# Side-chain replacements in a minibinder for a Rhodococcus Rv3235 family protein

The target is an Rv3235 family protein from Rhodococcus.

Target sequence: MLRRPRKTPHNGTSPSTGFTHAPEPRLVGADIFWNRSLRLVLETVDRRRNPRQLKGVLTPSALEVVARLYTSDFSARKLGGAAVHRTHLQAVSESTAEVCATYTRGTQTFAVAGRIDHTDETGWTVTALHVV

Starting binder: MNFNFKTFNEALEFFIEVGKELSEEFKDDPKAFERLERKNNSLLAEVVDRYIDGEDLNEAVEDFMKELLEEIEEVQ

The two are predicted to dock like this:
Amino acid sequence: MLRRPRKTPHNGTSPSTGFTHAPEPRLVGADIFWNRSLRLVLETVDRRRNPRQLKGVLTPSALEVVARLYTSDFSARKLGGAAVHRTHLQAVSESTAEVCATYTRGTQTFAVAGRIDHTDETGWTVTALHVV
Amino acid sequence: MNFNFKTFNEALEFFIEVGKELSEEFKDDPKAFERLERKNNSLLAEVVDRYIDGEDLNEAVEDFMKELLEEIEEVQ
């Protein structure tokens, strides 16, 4: 056999006019923003960063959560510095995502969850946050 | 127990409420509360891991509650 059959066995969808869909750039930026924001949050909870440096990254209500932990004598800090383990982002819309992560302190695993929102005025911000 | 959370954040609000209930129930037994708080946090992290892996959220929450209730019985 000197040649192989190269004919497609079935006509697929007709050729398009040549356009390609690109991923939504805002959602790509959301994942990057969440990963960065999470590191800033955990550094702050560990008192390696001042809460005021999160202004504009977190809304005032989300920042209050972190500031409260910053000032508290919570016992988990004694287990060691927080290290990010896994991150996750689930888009709800083009401008809202639910976010979560796991992090470790020593041999124990903990969780963070929240919400990020996008506006043209602010870009992405963390609008809800829970650190467990 | 049957759960029907549509999003992880809905389930998270439930986890927060569980933590408040533990704090109130065991306010006069700080050693039991500390043990239960550690277990609750560990189980929550397992729920997050399973959710990220694409497992059913409500199944993970059901397992969380079964294990937490067993731990509560052990401290009482």

All structures and outcomes described here come from computation, not from laboratory measurement.

## Step 1: T7H

Q: The binder's loop residue T7 rests against the target's E98 and hydrogen-bonds to it. What does T7H do?

A: The modelled interaction hardly changes, and the starting design stays. Histidine only grazes E98, which suggests that the hydrogen bond is dispensable.

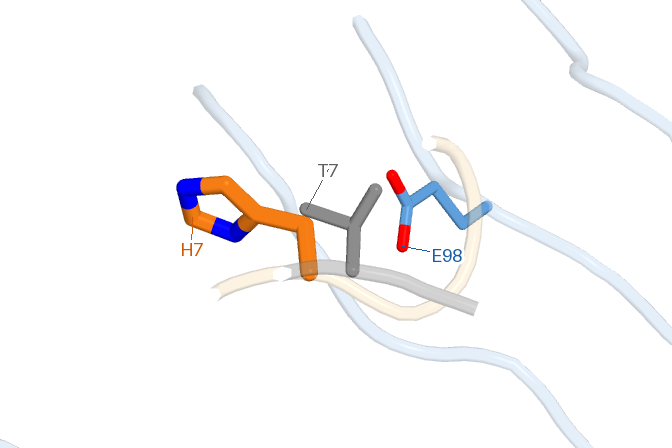
T7H beside target E98, with the old side chain in gray, the new one in orange and target residues in blue. Dashes in these pictures mark polar contacts in a single prediction; some don't hold up in repeat predictions, and the text doesn't count them.

## Step 2: N9S

Q: In the binder's first helix, N9 lies against the target's G114 and hydrogen-bonds to its backbone. How does N9S fare?

A: It is computed to be neutral and is not kept. The shorter serine loses the bond and just brushes target E98 and G114, apparently at little cost.

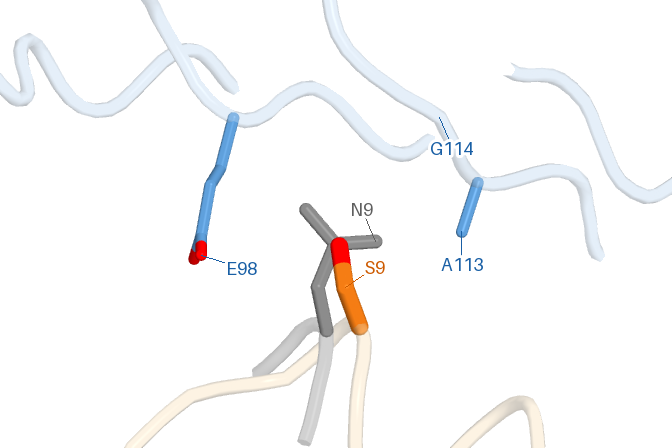
N9S with target E98, A113 and G114.

## Step 3: I52Y

Q: I52, in the binder's second helix, leans on target R86 and H88. What follows from I52Y?

A: A predicted loss, so isoleucine stays. Tyrosine meets target H88 and C100, but the binder shifts and its Y51 leaves C100. The ring may be too bulky to fit without displacing its neighbor.

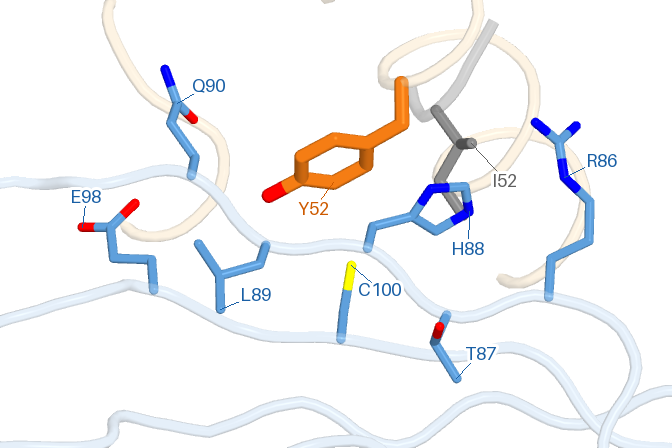
I52Y among target residues including R86, H88 and C100.

## Step 4: N41Q

Q: N41, in the second helix, only skims the target's T109, F110 and V132. What is the effect of N41Q?

A: The modelled interaction gets much stronger, making this the best design so far. Glutamine hydrogen-bonds to target Q108 and settles against F110, probably because its extra methylene brings the amide within reach. The binder's R38 also gains a backbone hydrogen bond with Q108, while its F8 loses contact with target C100.

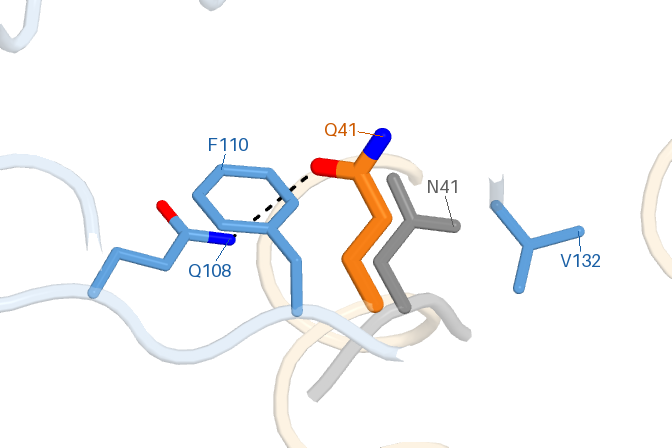
N41Q with target Q108, F110 and V132.

## Step 5: R38Y

Q: The second helix's R38 now lies against target Q108 and makes that backbone hydrogen bond. What happens with R38Y?

A: It is computed to be strongly unfavorable, and arginine stays. Tyrosine still touches Q108 but lacks the bond, which may explain the loss. New contacts from binder V48 to target A111 and binder I52 to target C100 do not compensate.

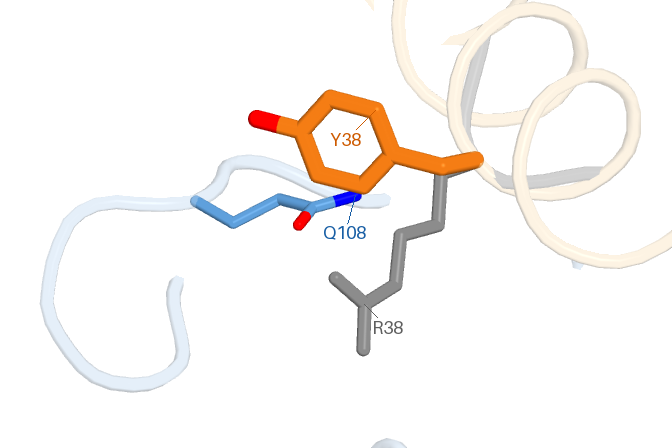
R38Y beside target Q108, with the old binder laid onto the new pose.

## Step 6: L44V

Q: L44, in the second helix, makes a nonpolar contact with target V132. How does L44V compare?

A: Predicted affinity is about the same, so leucine remains. Valine keeps the V132 contact. The binder's R38 reaches target S75 and L79, and its Q41 hydrogen-bonds to the V132 backbone, yet these additions bring no clear benefit.

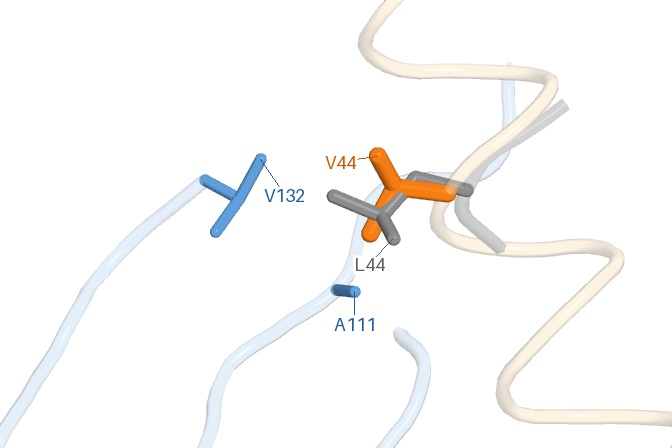
L44V with target A111 and V132.

## Step 7: R38K

Q: Binder R38 still has its contact and backbone hydrogen bond with target Q108. What comes of R38K?

A: A large predicted loss, and the replacement is dropped. Lysine finds no lasting contact with the target, so positive charge alone seems insufficient to hold this part of the helix against Q108.

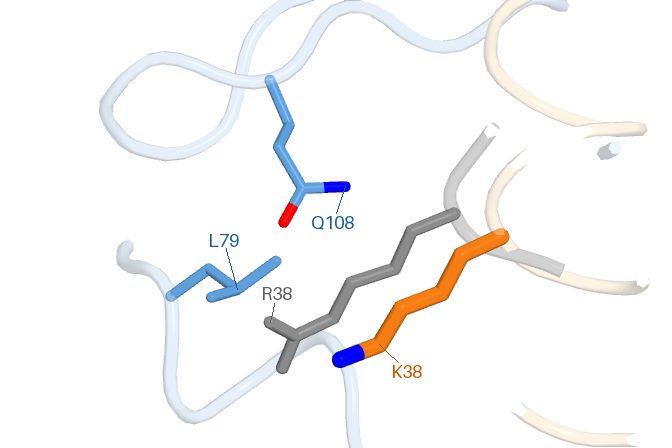
R38K with target L79 and Q108.

## Step 8: N9D

Q: In the best design so far, N9 touches target E98 and hydrogen-bonds to the G114 backbone. What does N9D change?

A: It is expected to reduce affinity sharply, so asparagine stays. Aspartate loses the bond and only grazes target E98 and H130, while binder T7 loses its bond to E98. Since serine gives up the G114 bond harmlessly in step 2, the likelier cause is a negative charge close to E98.

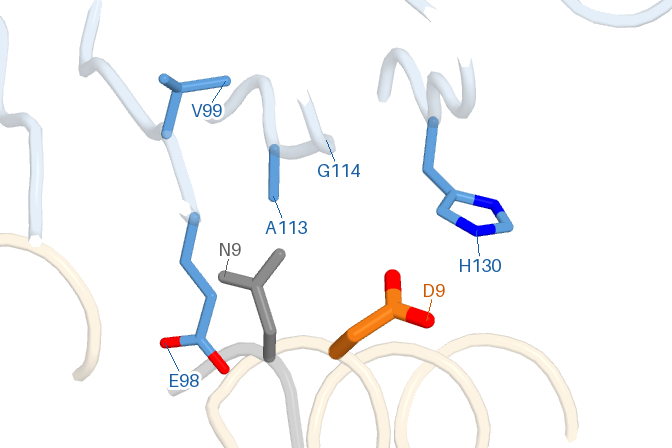
N9D among target residues including E98, G114 and H130.

## Step 9: L44A

Q: Binder L44 still sits against target V132. Where does L44A lead?

A: To a predicted gain, and it joins N41Q in the best design so far. Alanine still touches V132, and binder F8 now nestles against target E98, V99 and C100. The binder gives up T7's bond and N9's contact with E98, along with L12's contact with target H130. A very small side chain may let the helices settle differently, with valine still too large to bring the benefit.

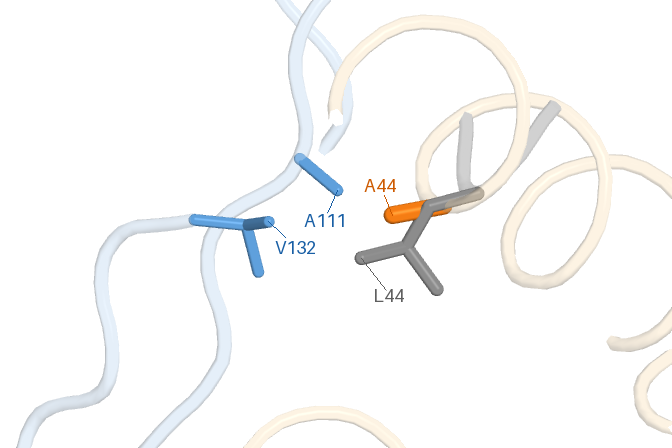
L44A with target A111 and V132.

## Step 10: D49S

Q: D49, in the second helix, forms a salt bridge with target R86. How does D49S perform?

A: The modelled interaction holds steady, and aspartate is retained. Serine hydrogen-bonds to R86 and binder V48 picks up target A111, which together may offset the lost charge pair.

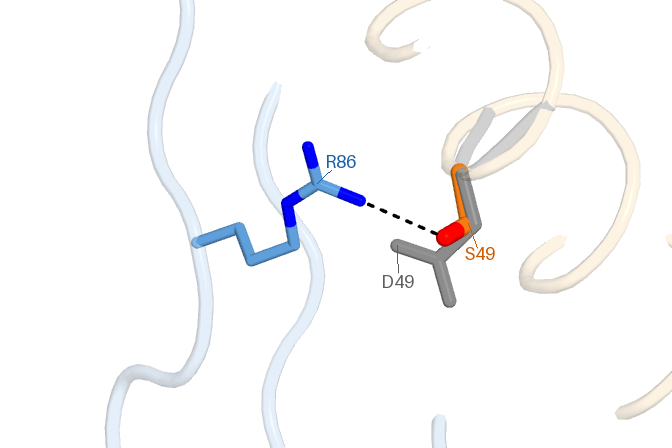
D49S beside target R86, with the old binder laid onto the new pose.

## Step 11: R38K

Q: With A44 in place, binder R38 hydrogen-bonds to target S75, touches A76, L79 and Q108, and sits near the like-charged K78. It retains its backbone bond with Q108. What does R38K do here?

A: It is computed to make little difference and is not adopted. Lysine keeps only the Q108 contact and backbone bond. The same replacement loses both in step 7, so that attachment may matter more than arginine itself.

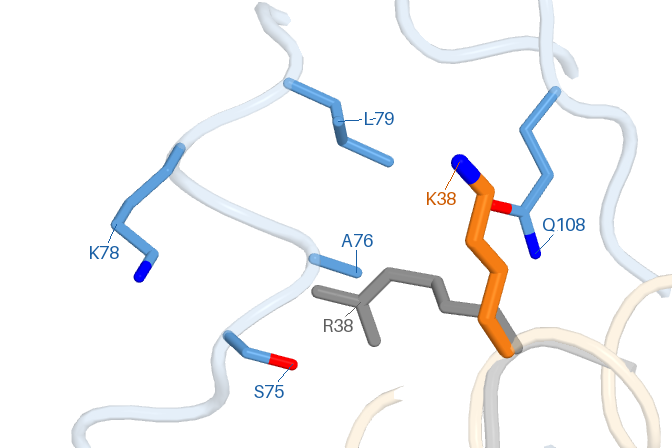
R38K with target S75, A76, K78, L79 and Q108.

## Step 12: F15Y

Q: F15, in the first helix, presses against target V132. What about F15Y?

A: No real change in affinity is expected, and phenylalanine stays. Tyrosine makes the same contact, while binder Y51 slips off target H88. The added hydroxyl appears to offer nothing.

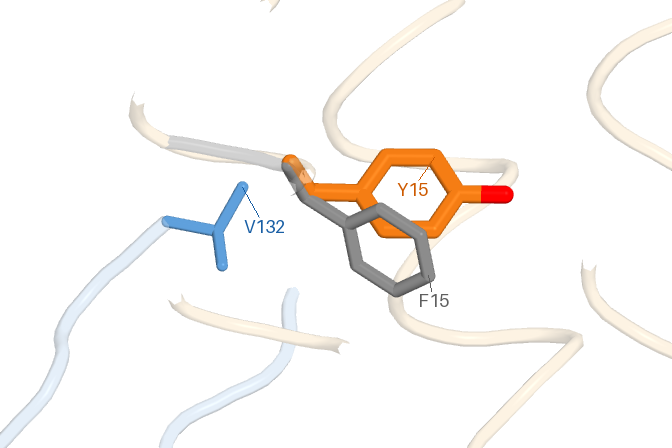
F15Y beside target V132, with the old binder laid onto the new pose.

## Step 13: Y51F

Q: Y51, in the second helix, lies on target H88 and hydrogen-bonds to Q90. What results from Y51F?

A: The prediction is essentially level, so tyrosine remains. Phenylalanine keeps the H88 contact without the bond, suggesting that the hydroxyl contributes little.

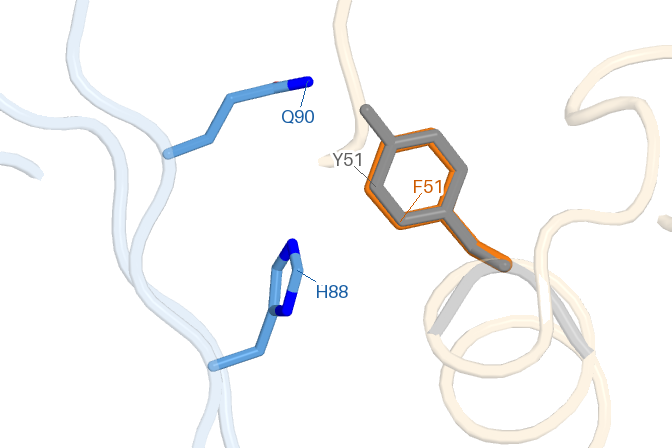
Y51F with target H88 and Q90.

## Step 14: E34Y

Q: The second helix's E34 makes a salt bridge with target K78. How does E34Y turn out?

A: There is neither a predicted gain nor a loss, and glutamate stays. Tyrosine gives up the bridge and merely brushes target S75. Competition from water may limit what this charge pair is worth.

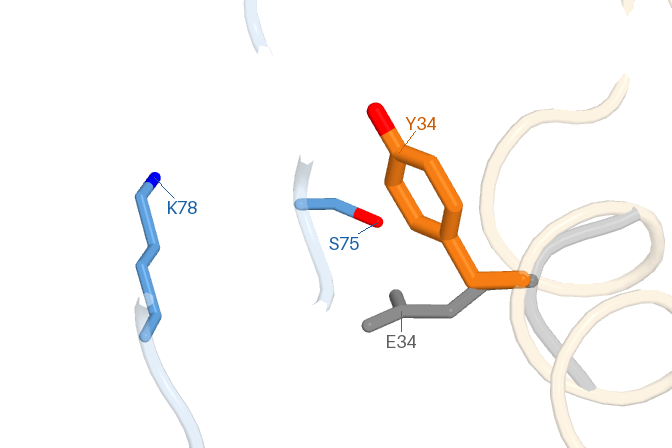
E34Y with target S75 and K78.

## Step 15: E13S

Q: E13, in the first helix, touches and hydrogen-bonds to target H130. What does E13S bring?

A: Computed affinity barely moves, and the replacement is set aside. Serine hardly reaches H130, so this hydrogen bond also looks optional.

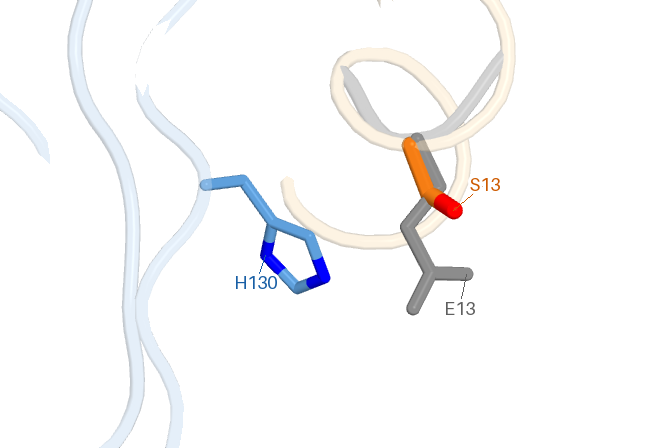
E13S beside target H130.

## Step 16: E37L

Q: E37, in the second helix, has only a glancing contact with target S75. What is the outcome of E37L?

A: It is computed to be neutral, so glutamate remains. Leucine makes no persistent contact with the target, consistent with a position at the rim of the interface.

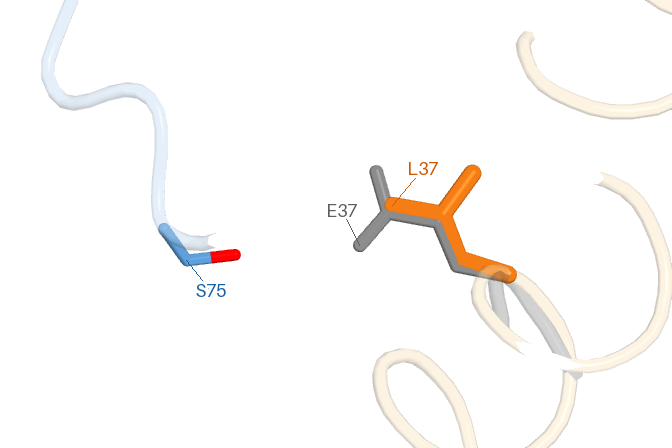
E37L near target S75.

## Step 17: A45M

Q: A45, in the second helix, sits against target T109 and F110. How does the design respond to A45M?

A: The modelled interaction is about as strong as before, and alanine stays. Methionine keeps both contacts and extends to target T102. Binder V48 gains target A111 while binder Y51 loses H88, so the changes may cancel.

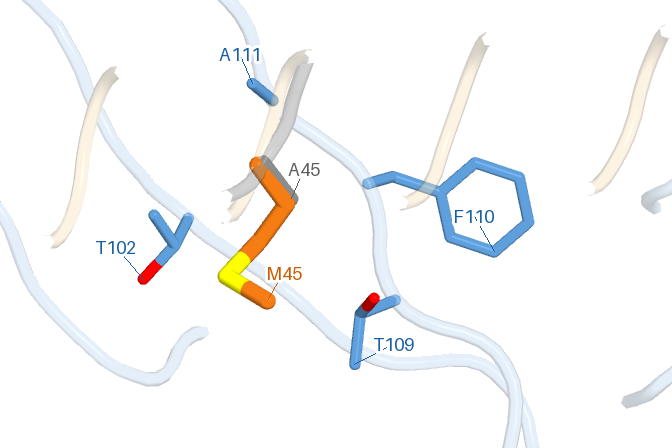
A45M with target T102, T109, F110 and A111.

## What this target wants from a binder

The best design overall is N41Q+L44A, a large predicted gain over the start, with a confidently modelled interface.

Final binder: MNFNFKTFNEALEFFIEVGKELSEEFKDDPKAFERLERKNQSLAAEVVDRYIDGEDLNEAVEDFMKELLEEIEEVQ

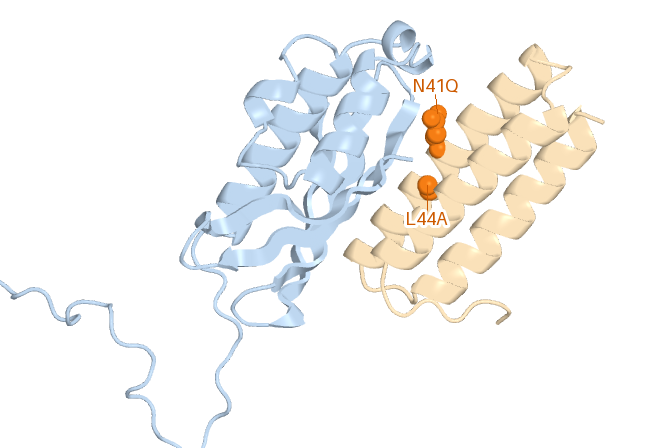
The final complex, with the target in pale blue, the binder in pale orange and the side chains of N41Q+L44A as orange spheres.

In the model, the binder covers the target's strands with largely nonpolar side chains. Its F8, V48 and I52 gather around target C100, while its L12, F15 and I16 meet the terminal V132.

The predictions favor glutamine at binder position 41, long enough to reach target F110 and V132, and alanine over valine or leucine at 44. At 38 they favor a residue that preserves the backbone hydrogen bond with target Q108, which arginine does more reliably than lysine. Position 9 suits a neutral polar side chain, and 52 suits isoleucine.

They disfavor aspartate at 9, near target E98, and tyrosine at 38 or 52. The polar contacts of binder positions 7, 13, 34, 49 and 51 each tolerate the single replacement tried, and extra bulk at 15 or 45 brings no predicted benefit.